# Antibody Fv variants against a DUF3606 domain-containing protein

The target is a DUF3606 domain-containing protein from an unclassified Phenylobacterium.

Target sequence: MRPDEPKSFDPHEPIDLRNPAKVREMTEKLDCSEDDLVEAVERVGPQPVAVAIFLGRSNALEIGA

Starting Fv, numbered sequentially along each chain: VH: QITLKESGPTLVKPTQTLTLTCTFSGFSSTDEPVVFSWIRQPPGKALEWLALIFFNDVSFNNPSLKSRLTVTKDTSKNQVVLTMTNMDPVDTATYYCARSYYNLGFDYWGQGTLVTVSS VL: DIQMTQSPSSLSTSVGDRVTITCRASQGISKSLAWYQQKPGKAPKLLIYEASSLQSGVASRFSGSGSGTDFTFTISSLQPEDVATYFCQQTSSPPTTFGQGTKLEIK

Predicted complex (target, then binder):
């Protein structure tokens, strides 16, 4: 794993909706709109694995695989 | 061997609160991406998903029952607990505890427990 | 909520026949669909996940296909032990929802 390249999605790093770079990263990874991401975080909290399951995008996350 | 087993009362009166316990073994409840769910099936009818709780204790209730449901997990006891308030005869069903790995497809189920709500 | 419509509601056929059951979602769910077998008095058993992936320990005569809104479950050659009710489930988003079931019997 290279120091400057993320190896895998960190399921424990909460999604920070006030960080535009993180929002862009998450919407791209989960193939969703910003509105979808915001709603998911509001409903199930900011944990990425919970958000991915809520959005039906758990396969897009290569976590635990 | 992965197992889940539901326990709790089999007869409840209207307006009472139901508490069911799912005792599990054979896997870690803190491993990602394990999710526990409660599902019910009224006699002769389709399954209805009630609530889930993630490995990290974040929970989500079916919106149609949201205020009636509470799900908690006690990792030290290998238990997931469902509380459902204000029971009514229409809530008569077999209640299942199930787990899913990474998604919402349930690969292991308990045997189920029939809860009858009657005067 | 995503509604799952399953067809037919019941089916009676002969040992060795090909069985086809369909499931339609009220909105697109990509491949996020599971199929279950349930025998009377028992919990459902997962057969197929992600529309077409066979669960470990499940016989190869069971298969699934489809994407989006239209999904098909197939038993290539019906066996006596396959008498059961079969359900689809969308696994795309909570609340996860189930079809009403197809009761399969042997003539």
């Amino acid at each position: 794993m290279r120091p400057d390249e993320p190896k895998s999605f960190d399921p424990h790093e909460p999604i920070d909706l006030r960080n535009p770079a993180k929002v862009r990263e998450m919407t791209e990874k989960l193939d969703c709109s910003e509105d979808d991401l915001v709603e998911a975080v509001e409903r199930v909290g900011p944990q990425p694995v919970a958000v991915a399951i809520f959005l039906g995008r758990s396969n897009a996350l290569e976590i635990g695989a | 061997q992965i197992t889940l087993k539901e326990s709790g009362p089999t007869l409840v009166k209207p307006t009472q609160t139901l508490t069911l316990t799912c005792t599990f073994s054979g896997f870690s409840s803190t491993d990602e991406p394990v999710v526990f769910s409660w599902i019910r099936q009224p006699p002769g009818k389709a399954l209805e998903w009630l609530a889930l709780i993630f490995f990290n204790d974040v929970s989500f209730n079916n919106p149609s029952l949201k205020s009636r449901l509470t799900v908690t997990k006690d990792t030290s006891k290998n238990q997931v607990v469902l509380t459902m308030t204000n029971m009514d005869p229409v809530d008569t069903a077999t209640y299942y505890c199930a787990r899913s790995y990474y998604n919402l497809g349930f690969d292991y189920w308990g045997q189920g427990t029939l809860v009858t709500v009657s005067s | 909520d995503i509604q799952m419509t399953q067809s037919p509601s019941s089916l009676s056929t002969s040992v060795g026949d090909r069985v086809t059951i369909t499931c339609r979602a009220s909105q697109g769910i990509s491949k996020s669909l599971a199929w279950y077998q349930q025998k009377p008095g028992k919990a459902p058993k997962l057969l197929i996940y992600e529309a077409s992936s066979l669960q470990s320990g499940v016989a190869s005569r069971f298969s699934g296909s489809g994407s989006g809104t239209d999904f098909t479950f197939t038993i290539s050659s019906l066996q006596p032990e396959d008498v059961a009710t079969y359900f689809c489930q969308q696994t795309s988003s909570p609340p996860t929802t189930f079809g009403q079931g197809t009761k399969l019997e042997i003539k």

All structures and outcomes described here are model predictions, and none comes from an experiment.

## VH phenylalanine 60 to tyrosine and VL serine 30 to arginine

This variant scores above the starting design, which has no reliably predicted pose. VH Tyr60, in CDR-H2, rests against target Arg43 and Phe54. VL Arg30, in CDR-L1, forms a salt bridge with target Asp31 and lies against target Arg57 despite their like charges. Either mutation could account for the gain, and both are carried forward.

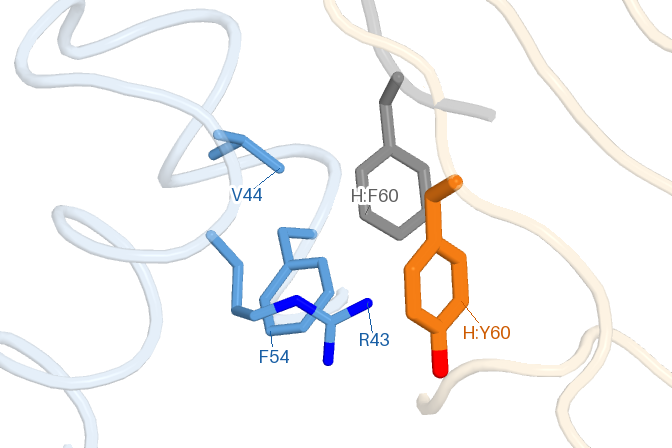
VH phenylalanine 60 to tyrosine, with the old side chain in gray, the new one in orange, and target Arg43, Val44 and Phe54 in blue. Each close-up shows one of several predicted models, with close polar atoms joined by dashes; the text goes by what most predictions agree on, which may be fewer bonds.

## VH tyrosine 101 to isoleucine

The variant scores about level with the best design so far and is not kept. VH Tyr101, in CDR-H3, only grazes target Ile63, and isoleucine makes no lasting contact. Nearby, a hydrogen bond to target Ser58 passes from VH Asn103 to the backbone of VH Tyr102, among other shifts. The ring at VH position 101 appears to contribute little.

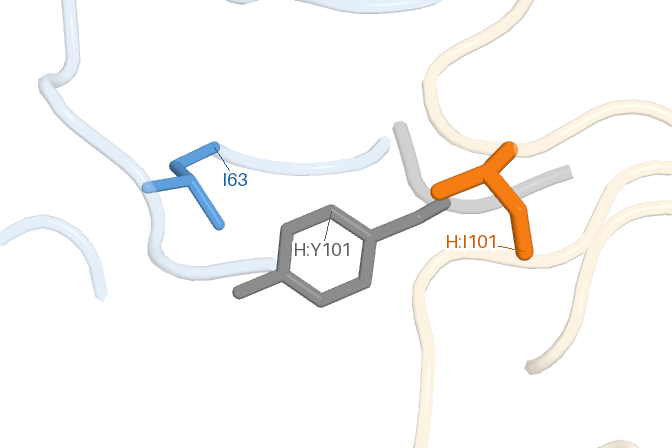
VH tyrosine 101 to isoleucine, beside target Ile63.

## VH phenylalanine 54 to glycine

Glycine here scores far below the best design so far. VH Phe54, in CDR-H2, covers a hydrophobic patch formed by the helical target residues Val44, Ala50 and Ile53. Without the ring, the Fv cannot be placed reliably, probably because glycine leaves that patch uncovered and loosens the loop. Phenylalanine stays.

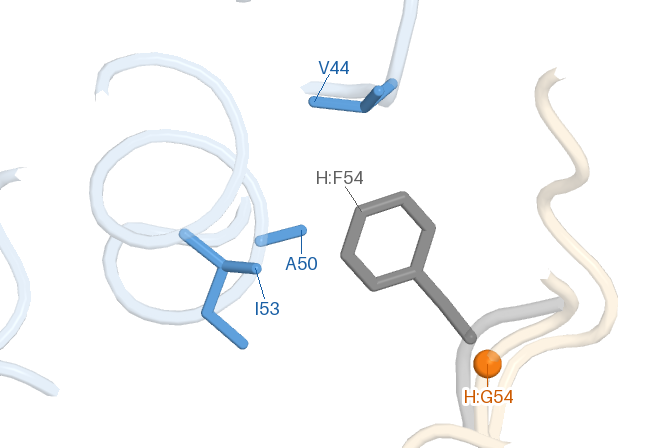
VH phenylalanine 54 to glycine, overlaid on the earlier pose with target Val44, Ala50 and Ile53.

## VH tyrosine 102 to methionine and VL arginine 30 to serine

Together these mutations score below the best design so far, and neither is retained. VH Tyr102, in CDR-H3, lies against target Val49, Ile53, Ser58, Leu61 and Ile63. Methionine replaces its ring with a flexible chain, while serine at VL position 30 cannot form the salt bridge to target Asp31. The new pose is uncertain, and the loss cannot be assigned to either mutation alone.

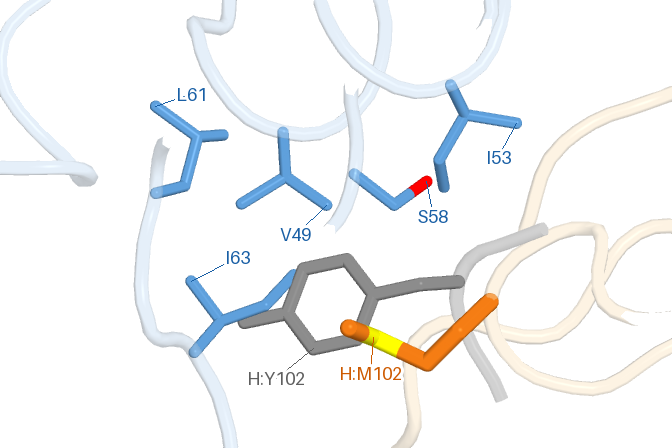
VH tyrosine 102 to methionine, with target Val49, Ile53, Ser58, Leu61 and Ile63.

## VH asparagine 103 to arginine and VL serine 92 to arginine

The double arginine variant scores far below the best design so far and is dropped. VH Asn103 touches target Gly56 and hydrogen-bonds to target Ser58, while VL Ser92, in CDR-L3, bonds backbone to backbone with the same glycine. No dependable pose emerges after the change. Long, positive side chains may crowd this segment or repel target Arg57, though their separate effects are unknown.

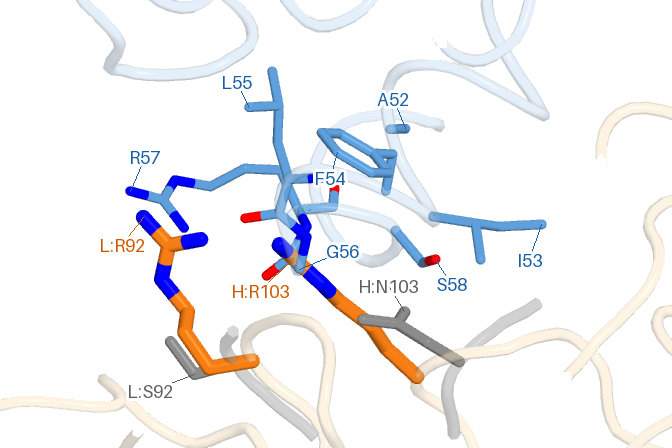
VH asparagine 103 to arginine and VL serine 92 to arginine, overlaid on the earlier pose with target Ala52 through Ser58.

## VH tyrosine 60 to alanine

With alanine, the design scores far below the best so far, so tyrosine remains. A methyl group is probably too short to replace the ring's packing against target Arg43 and Phe54, and the predicted placement becomes unreliable. This position seems to need a substantial side chain.

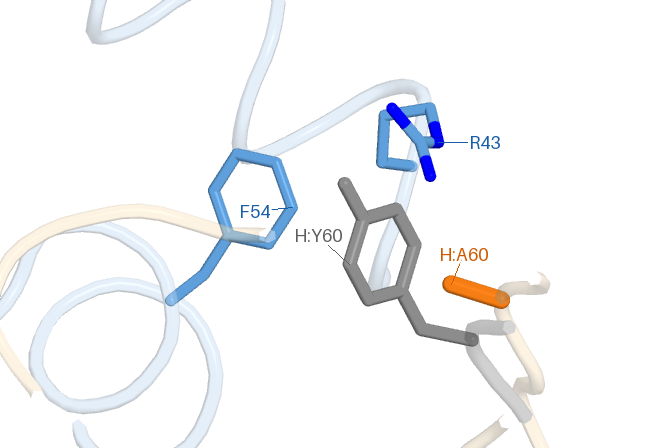
VH tyrosine 60 to alanine, with target Arg43 and Phe54.

## VH leucine 104 to valine and VL arginine 30 to asparagine

This pair scores below the best design so far and is set aside. VH Leu104, in CDR-H3, only brushes target Ile63, whereas VL Arg30 pairs with target Asp31. Neutral asparagine cannot keep that salt bridge, which is a plausible cause. With no trustworthy pose for the variant, however, a cost from the shorter, branched valine remains possible.

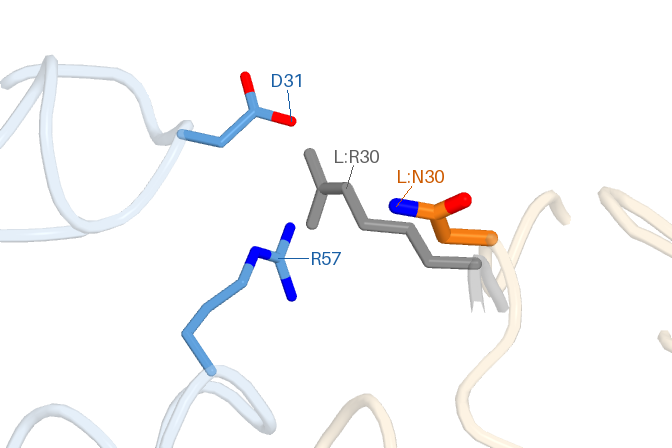
VL arginine 30 to asparagine, with target Asp31 and Arg57.

## VL tyrosine 49 to phenylalanine

The result is roughly on a par with the best design so far, which stays unchanged. Neither residue makes a persistent contact with the target from this framework position, so the hydroxyl seems dispensable.

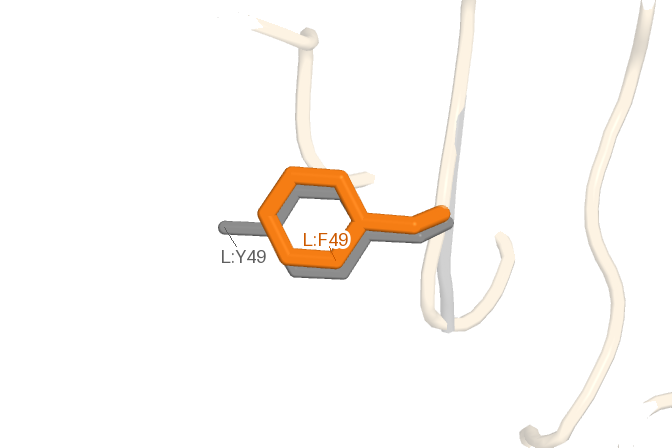
VL tyrosine 49 to phenylalanine, with the earlier Fv overlaid on the new pose and no target residue near enough to draw.

## VH tyrosine 60 to phenylalanine and VL arginine 30 to leucine

The variant scores below the best design so far and is not carried forward. Phenylalanine preserves the ring that meets target Arg43 and Phe54 but lacks the hydroxyl, and leucine offers no charge to target Asp31. The pose is unresolved. The result fits a preference for positive charge at VL position 30, although it does not separate the two mutations.

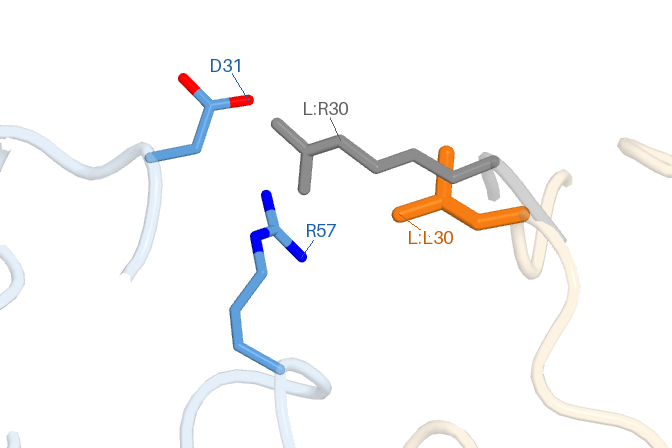
VL arginine 30 to leucine, with target Asp31 and Arg57.

## VH phenylalanine 55 to asparagine

Asparagine scores far below the best design so far and is rejected. VH Phe55, in CDR-H2, sits against target Val49, and the variant has no well-defined placement. A small polar amide is probably a poor substitute for an aromatic ring beside this nonpolar surface.

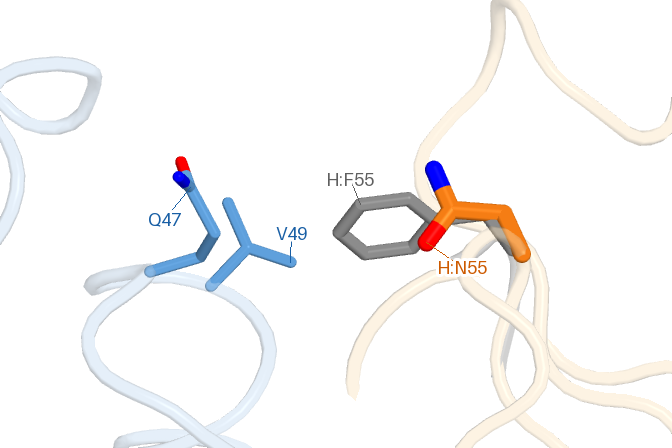
VH phenylalanine 55 to asparagine, overlaid on the earlier pose with target Gln47 and Val49.

## VL serine 32 to asparagine

This mutation scores above the best design so far and is kept. VL Ser32, in CDR-L1, scarcely reaches target Gly56, whereas asparagine hydrogen-bonds to its backbone. Glycine has no side chain to shield its main chain, and the longer amide appears well suited to span the gap.

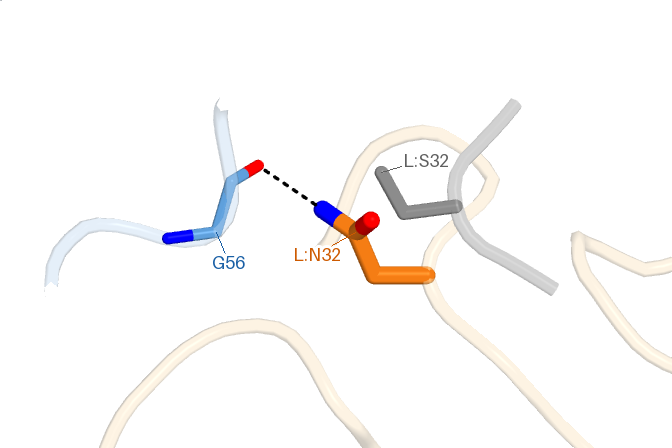
VL serine 32 to asparagine, beside target Gly56.

## VL arginine 30 to serine

On its own, the return to serine scores below the best design so far, which now includes VL Asn32. The salt bridge to target Asp31 and the packing against target Arg57 disappear, and serine makes no stable contact in their place. CDR-H3 contacts also shift, with VH Asn103 losing its hydrogen bond to target Ser58. Arginine is retained, and its charge pairing apparently outweighs any repulsion from target Arg57.

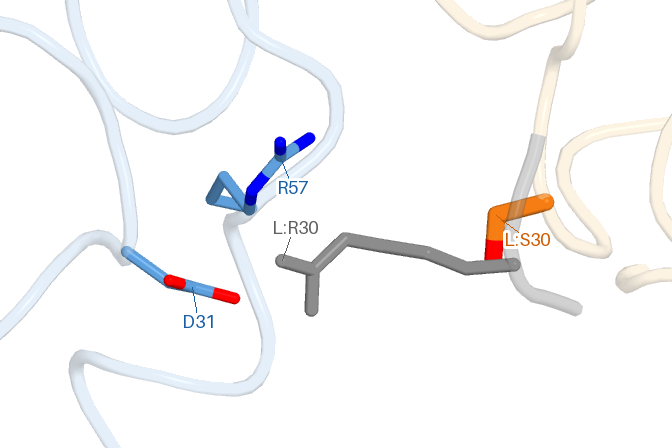
VL arginine 30 to serine, with target Asp31 and Arg57.

## VH tyrosine 102 to glycine

The glycine variant scores above the best design so far and replaces it. The ring's contacts with target Ile53, Ser58 and Ile63 are lost. Instead, the backbone of VH Gly102 takes over from VH Asn103 in hydrogen-bonding to target Ser58, and VH Leu104 settles against target Ile53. The gain may come from how the loop sits, since the ring itself is not required.

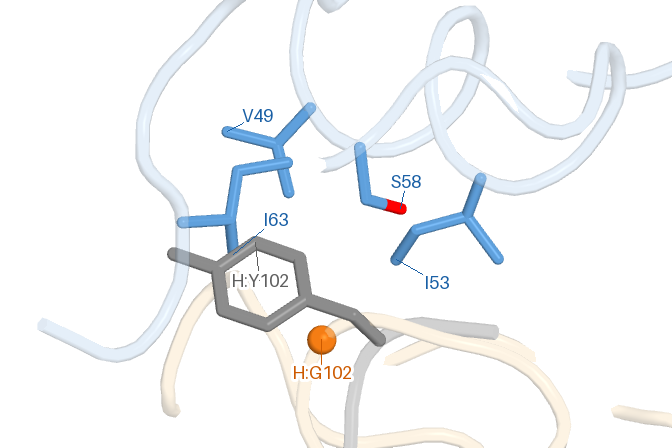
VH tyrosine 102 to glycine, with target Val49, Ile53, Ser58 and Ile63.

## VL serine 92 to glutamine

Glutamine scores below the best design so far, and serine stays. VL Gln92 keeps the main-chain bond to target Gly56 and adds a hydrogen bond to the backbone of target Leu55. VH Asn103 gains bonds to target Gly56 and Ser58, but VH Gly102 loses its bond to target Ser58 and VH Leu104 leaves target Ile53. The larger side chain may disturb CDR-H3 at a cost that the added hydrogen bonds do not repay.

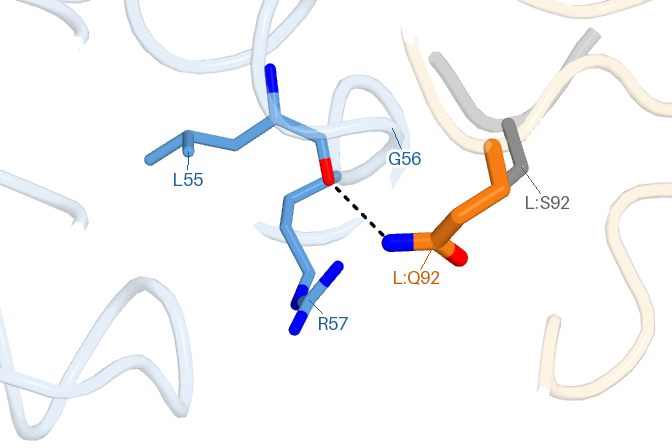
VL serine 92 to glutamine, with target Leu55, Gly56 and Arg57.

## VH tyrosine 60 to leucine and VH glycine 102 to tyrosine

This combination scores above the best design so far, and both mutations are kept. VH Leu60 gives up tyrosine's hydrogen bond to target Arg43 but packs against target Val44 as well as Arg43 and Phe54. VH Tyr102 preserves the backbone bond to target Ser58 and adds a hydrogen bond to the backbone of target Gly64. In CDR-H2, VH Phe55 moves from target Val49 to Gln47, and VH Asn56 trades packing against target Gln47 for a bond to the backbone of target Val44.

Leucine may fit the nonpolar surface more closely, and the restored tyrosine makes different contacts than it did before, but neither mutation can be credited alone.

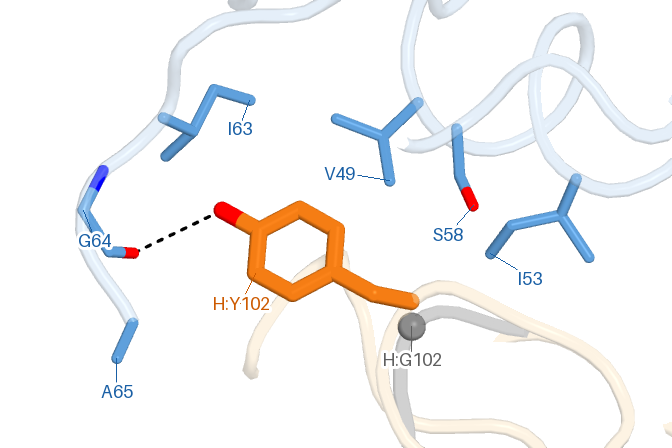
VH glycine 102 to tyrosine, with target Val49, Ile53, Ser58, Ile63, Gly64 and Ala65.

## The resulting design and the target's preferences

That last variant is the best overall and scores far above the start, with a confidently predicted interface. Its net mutations are VH phenylalanine 60 to leucine, VL serine 30 to arginine and VL serine 32 to asparagine.

Final Fv: VH: QITLKESGPTLVKPTQTLTLTCTFSGFSSTDEPVVFSWIRQPPGKALEWLALIFFNDVSLNNPSLKSRLTVTKDTSKNQVVLTMTNMDPVDTATYYCARSYYNLGFDYWGQGTLVTVSS VL: DIQMTQSPSSLSTSVGDRVTITCRASQGIRKNLAWYQQKPGKAPKLLIYEASSLQSGVASRFSGSGSGTDFTFTISSLQPEDVATYFCQQTSSPPTTFGQGTKLEIK

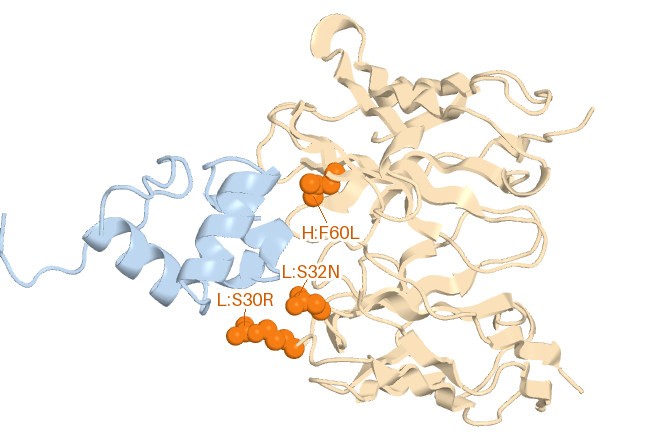
The whole final complex, with the target in pale blue, the Fv in pale orange and the side chains that differ from the start as orange spheres.

The predictions favor hydrophobic cover for the target's helical surface. VH Phe54 lies over target Val44, Ala50 and Ile53, supported by VH Val35, Val58 and Leu104, while VL Pro94 meets target Phe54. An aromatic ring suits VH position 55. VH position 60 calls for a sizeable, largely nonpolar side chain, which is leucine in the best combination.

Around this patch, the models favor specific polar partners: arginine at VL position 30 for target Asp31, asparagine at VL position 32 for the backbone of target Gly56, and a small serine at VL position 92, whose main chain bonds to the same glycine. VH position 102 can bond to target Ser58 through its backbone as either glycine or tyrosine, with the better choice apparently depending on context. VH Glu32 and Asn56 add hydrogen bonds to target His12 and Gln47, respectively, though no variant tests them. VH position 101 and VL position 49 tolerate the substitutions tried.

The predictions argue against small side chains at VH positions 54, 55 and 60, against removing the charge at VL position 30, against lengthening VL Ser92, and against placing arginines together at VH position 103 and VL position 92.